# Reading a nanobody interface one substitution at a time

The target was an ASCH domain-containing protein from Leptospira, or possibly one domain of it: MILSFRKYIQYLGPTSFKEKILAGEKIHSIRRDEKDRWRSGRKIQMAYGVRTKYYECFASPLCSGAEKIKIKWTGRDYKLPLGSIPEIFIEGKKLSYEECEELSQNDGFESFSDFCIYFDHDFEGKIIHWTEKRYSK

The starting binder was a 119-residue nanobody: DVQLVESGGGLVQAGGSLRLSCAASGFTSKSGSMYWGRQAPGKGREWVSGIRGRVGYIYYADSVKGRFTISRDNAKNTLYLQMNNLKPEDTALYYCARNHSDPTALFYWGQGTQVTVSS

Here is the predicted structure of the unmutated complex.
Amino acid sequence: MILSFRKYIQYLGPTSFKEKILAGEKIHSIRRDEKDRWRSGRKIQMAYGVRTKYYECFASPLCSGAEKIKIKWTGRDYKLPLGSIPEIFIEGKKLSYEECEELSQNDGFESFSDFCIYFDHDFEGKIIHWTEKRYSK
Amino acid sequence: DVQLVESGGGLVQAGGSLRLSCAASGFTSKSGSMYWGRQAPGKGREWVSGIRGRVGYIYYADSVKGRFTISRDNAKNTLYLQMNNLKPEDTALYYCARNHSDPTALFYWGQGTQVTVSS
């Protein structure tokens, strides 16, 4: 299955996700997965430029599993990352601030604040893993 | 004490220029990400430009590309925004921001400096 990656994120600039994945710095990706398509043993075809002439498949690891993630922005209109901090739940367990920083860096962001520039809304989905790292167990 | 102090705002005619400064103090790192945001009357706050990470990647909002130039002086811990060819729609309170590494907020924000562009 194809997992498409962005080369650029508004307000964050170049992602360097290919380089970070190949270096072992980005070890998972967070996606919607309403149909539970991502599970252990599924081949991940990591690509830039899906459905464009710039298509590039740059890696093909095996999915090692998925964990449910929920991002909840409480009580605020979040047009900018204003003074509120979102709550993150993995398999129903709320993450500490330090765990949010770890999650963000493992997903290829420099910090939790950068992560929140991208994930600036309520979100439910999966952490798609291709290493042994887990947050719930 | 952590502080972000903006200066350089004012009244200018359309087509004019202003240079904003943001003096940062009390931060333990000189290489943190820094940003300019703005808030026009009756609107929400929006990002304008930023310098991110140790590499210093620069971004601009589409509405200001080609007219605004962000820069920083790491030795002085100061962020700048050169604003050229100003338009009435650039009228806003301009804020400096920096990432927060504390569970209380995602960003430190300054008090802002007013920019008013007359037609």

The site combined a target loop spanning Y8 to P14, a hydrophobic patch including W73, I85, F112, C116 and I117, and polar residues including Y97, S111, S113 and the acidic E110 and D114. Numbering runs sequentially along each chain and follows no antibody scheme. All structures and binding effects described here were computed, not measured in a laboratory.

## 1. F107Q

Following F107Q in CDR3, predicted binding to the target was reduced. The phenylalanine had rested against target P81, S113 and I117, whereas the mutant could not be placed reliably. A flexible, polar glutamine was probably a poor replacement for a ring on this largely nonpolar surface.

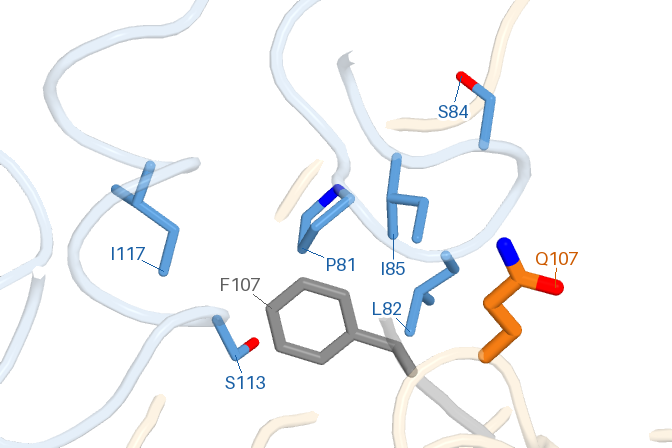
F107Q, with the old side chain in gray, the new one in orange and target residues, including P81, S113 and I117, in blue. Here and below, any dashes link polar atoms that lie close in one sampled model; the description keeps to bonds found in a majority of the models.

## 2. D102E

Carrying D102E in CDR3, the binder was expected to attach about as firmly as before. Aspartate had grazed target I85 and Y97, and the mutant formed a backbone hydrogen bond to Y97. Lengthening the side chain while keeping its charge brought no clear advantage, so aspartate stayed.

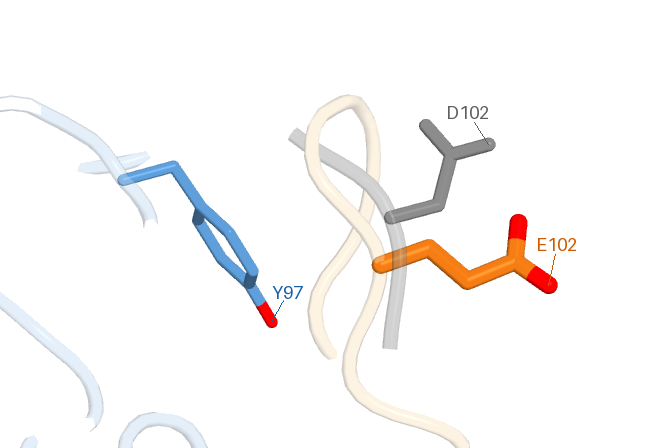
D102E beside target Y97.

## 3. R52Y

For R52Y in CDR2, predicted affinity went down. Arginine had formed salt bridges with target E110 and D114, lain against L12 and hydrogen-bonded to its backbone. No dependable bound arrangement emerged for the mutant. An uncharged tyrosine cannot make salt bridges, which likely contributed to the loss.

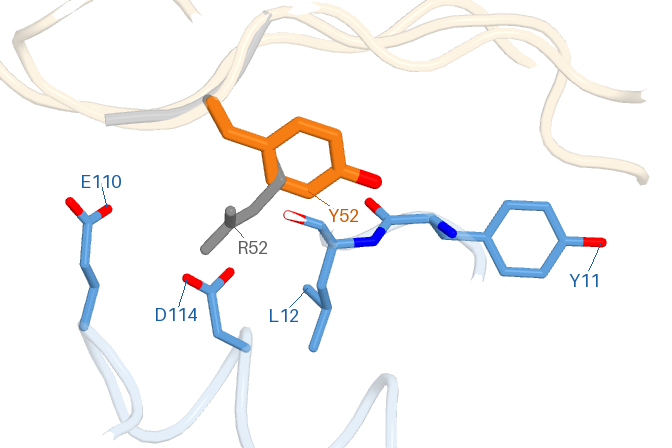
R52Y laid onto the earlier design's pose, with target Y11, L12, E110 and D114.

## 4. F107L

Following F107L, modelled binding was weakened, and the binder's placement was again uncertain. Leucine is hydrophobic but smaller than phenylalanine and not flat. Together with F107Q, this suggested that the ring's size and shape mattered against target P81, S113 and I117.

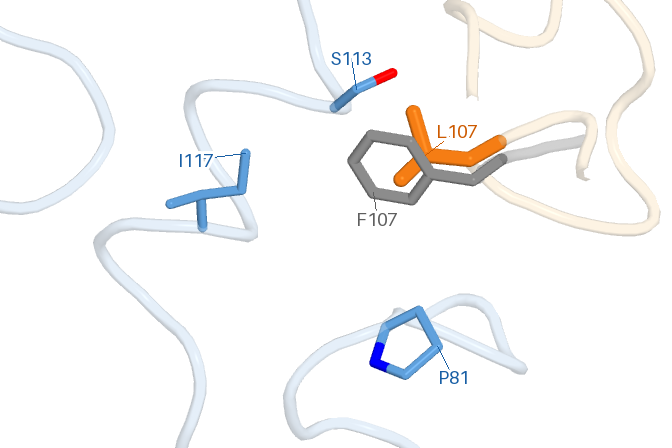
F107L with target P81, S113 and I117.

## 5. Y57D

Carrying Y57D in CDR2, the binder was predicted to hold on about equally well. Tyrosine had covered target L12, G13 and P14, while aspartate reached only P14. Among other shifts, binder Y59 gained packing against target L12 as binder R52 lost it, and binder W47 met target I117. These changes may have balanced out, and tyrosine was retained.

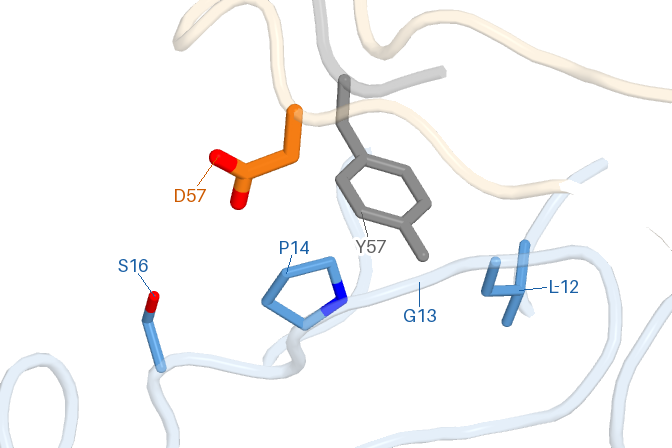
Y57D with target L12, G13, P14 and S16.

## 6. S101H

For S101H in CDR3, computed affinity stayed roughly flat. Serine had only brushed target Y97. Histidine also reached target E101 and S111, but apparently too lightly to help, and it was not kept.

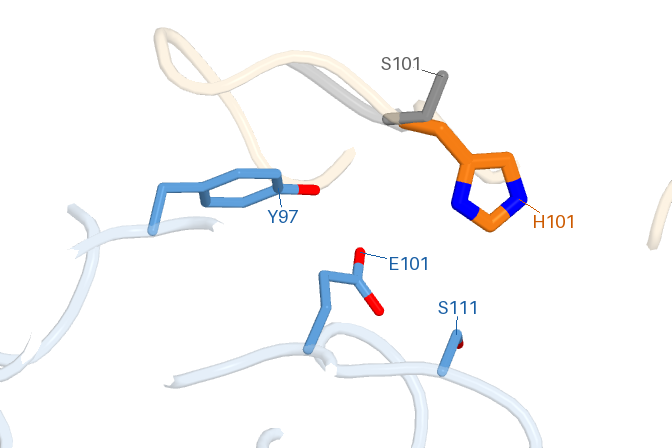
S101H with target Y97, E101 and S111.

## 7. T104R

Following T104R in CDR3, predicted binding was essentially unaltered. Both side chains merely skimmed target G83 and I85, neither of which offered a partner for a positive charge. Threonine stayed.

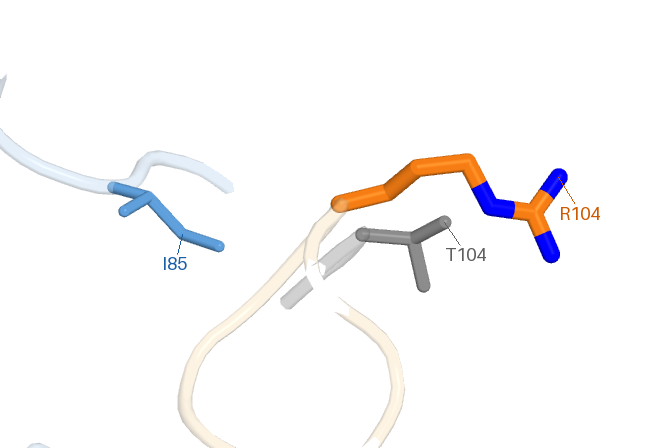
T104R beside target I85.

## 8. P103S

Carrying P103S in CDR3, the binder was expected to attach with similar firmness. Serine leaned on target Y97 as proline had, suggesting that this contact did not require a rigid ring. The starting binder remained the best design so far.

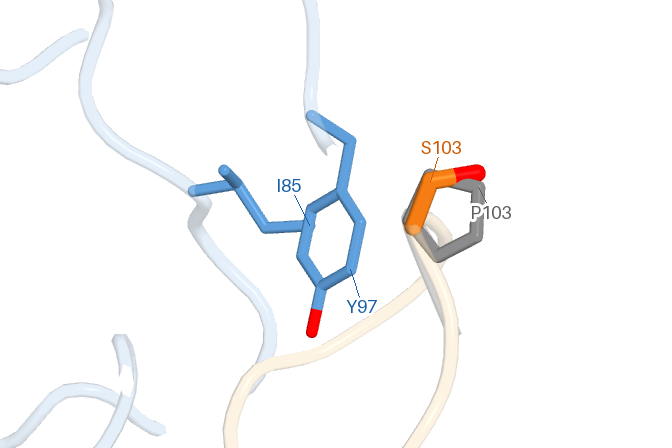
P103S with target I85 and Y97.

## 9. H100R

For H100R in CDR3, predicted affinity rose sharply, and this mutant became the best design so far. Histidine had grazed target Y97, and arginine made only glancing contact with Y97 and S113. Elsewhere, binder N99 gained a hydrogen bond to target D114, while binder Y57 lost its packing against target L12.

Arginine's own contacts did not explain so large a gain. It may have settled the loop in a way that helped its neighbour, or its charge may have suited the site's acidic residues from a distance.

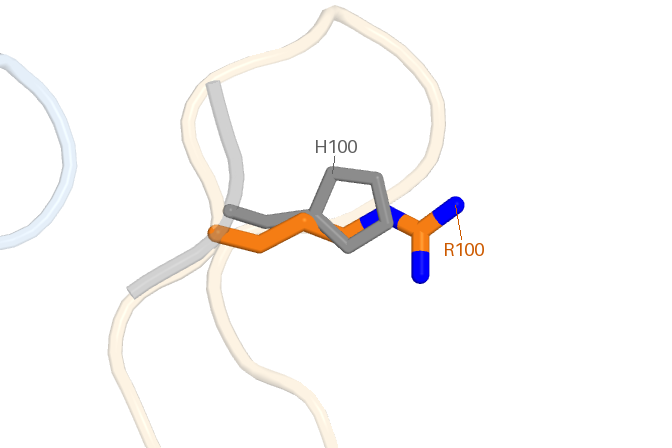
H100R, with no target residue close enough to be drawn.

## 10. S101Y

Following S101Y, added on top of H100R, modelled binding was enhanced. Where serine had brushed target Y97, tyrosine settled against target S111. Its larger ring may have bridged a gap that histidine had not, although histidine was tried before R100 was present. The substitution was carried forward.

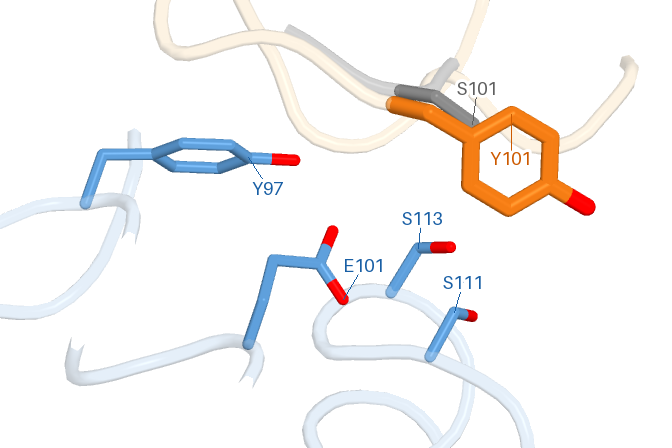
S101Y with target Y97, E101, S111 and S113.

## 11. Y101A

Carrying Y101A, the binder was predicted to attach far less firmly than the best design so far. Alanine gave up the packing against target S111 and scarcely reached Y97. Binder N99 lost its hydrogen bond to target S113, although binder L106 gained a backbone one to that residue, and binder Y57 slipped off target G13. The tyrosine, which was kept, may therefore have supported neighbouring contacts as well as its own.

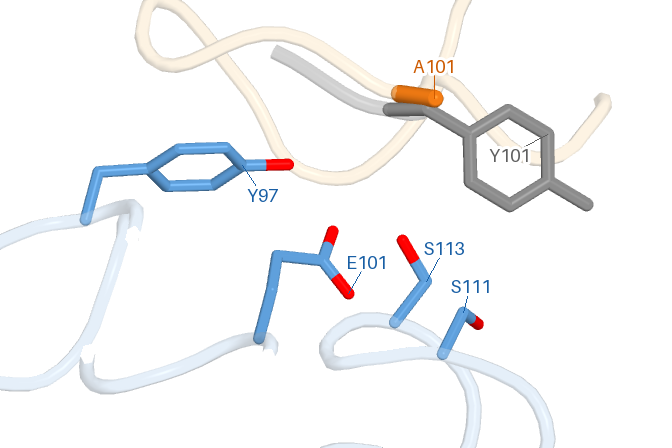
Y101A with target Y97, E101, S111 and S113.

## 12. D102N

For D102N, computed affinity fell steeply, and aspartate stayed. In the best design so far, D102 made a backbone hydrogen bond to target Y97, and asparagine preserved it. Binder Y57 lost its packing against target G13, but that hardly accounted for the drop. Since glutamate had been tolerated in the starting binder, the negative charge may have mattered, perhaps by stabilizing CDR3.

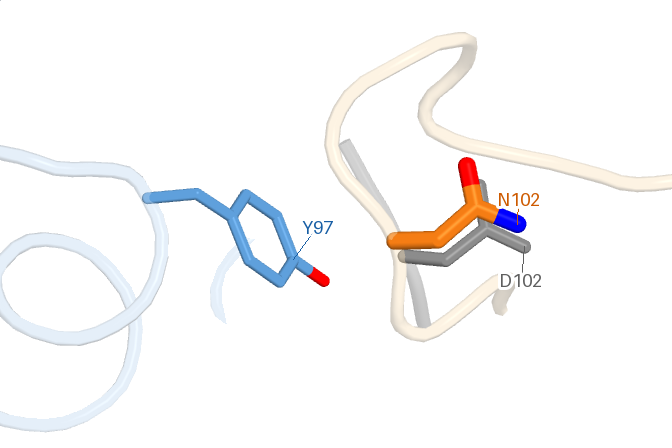
D102N beside target Y97.

## 13. S33N

Following S33N in CDR1, predicted binding was strengthened. Serine had made no consistent contact with the target, whereas asparagine hydrogen-bonded to target E110. Its amide reaches farther than serine's hydroxyl and is a good donor for a carboxylate, which plausibly explained the gain. N33 joined R100 and Y101 in the best design so far.

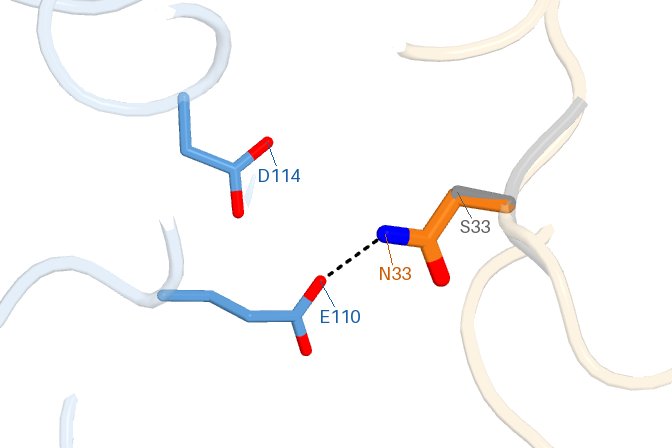
S33N with target E110 and D114.

## 14. A105S

Carrying A105S in CDR3, the binder was expected to hold about as firmly as the best design so far. Alanine had lightly touched target I85, and serine also skimmed G83. Binder Y57 lost packing against target Y8, and binder Y101 lost a backbone hydrogen bond to target Y97, without evident cost. Alanine was retained.

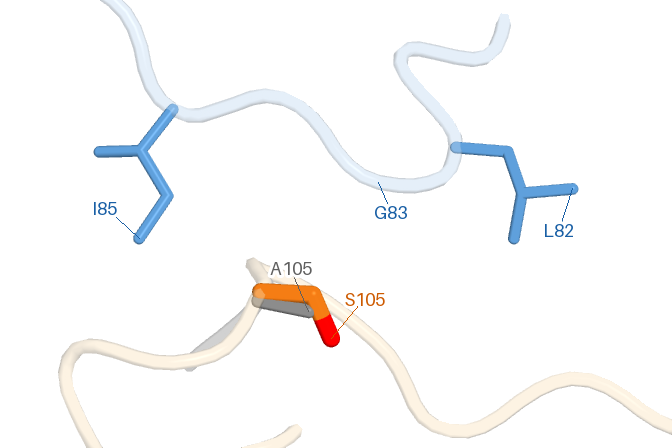
A105S with target L82, G83 and I85.

## 15. L106V

For L106V in CDR3, predicted affinity dropped sharply, and leucine stayed. It had nestled among target W73, I85, P86, F112, S113 and C116. Valine kept I85, S113 and C116 but lost the others, and binder W47 came away from target I117. Although also hydrophobic, valine was probably too short to fill this pocket.

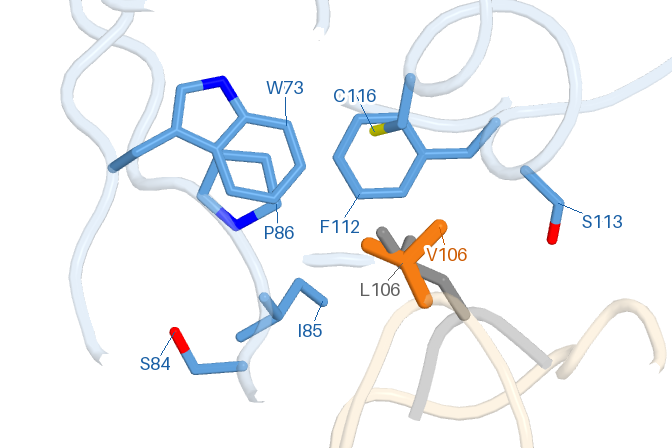
L106V with target W73, S84, I85, P86, F112, S113 and C116.

## The final design

The best design overall carried S33N, H100R and S101Y: DVQLVESGGGLVQAGGSLRLSCAASGFTSKSGNMYWGRQAPGKGREWVSGIRGRVGYIYYADSVKGRFTISRDNAKNTLYLQMNNLKPEDTALYYCARNRYDPTALFYWGQGTQVTVSS

It was predicted to bind far better than the starting nanobody, and its interface was modelled with confidence.

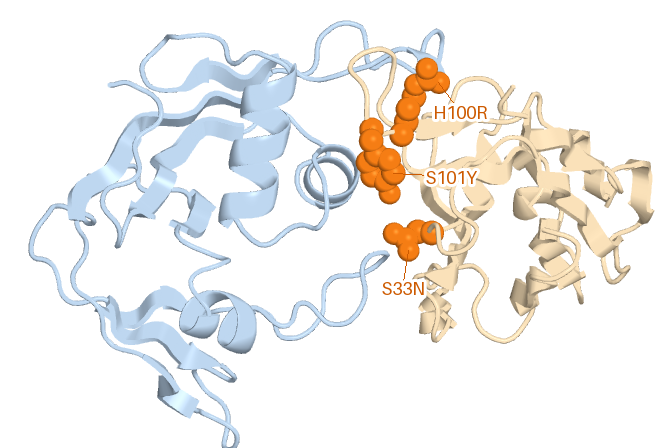
The whole final complex, with the target in pale blue, the binder in pale orange and the side chains that differ from the start as orange spheres.

## What this target wants from a binder

The predictions favored well-fitted hydrophobic side chains in CDR3: leucine at binder position 106, reaching target W73 and F112, and phenylalanine at 107, against target S113 and I117. They also favored tyrosine at binder position 101, resting on target S111.

Opposite the target's acidic residues, they favored positive charge and hydrogen-bond donors. In the final model, binder R52 paired with target D114, binder N33 bonded to target E110, and binder N99, which was never varied, bonded to target S113 and D114. Arginine at binder position 100 and an acidic residue at 102 were also preferred, for reasons the contacts left unclear.

Binder positions 57, 103, 104 and 105 each tolerated the one substitution tried, without benefit. The changes to avoid, according to the predictions, were shortening the binder's L106, removing the ring of F107 or Y101, and replacing R52 or D102 with a neutral residue.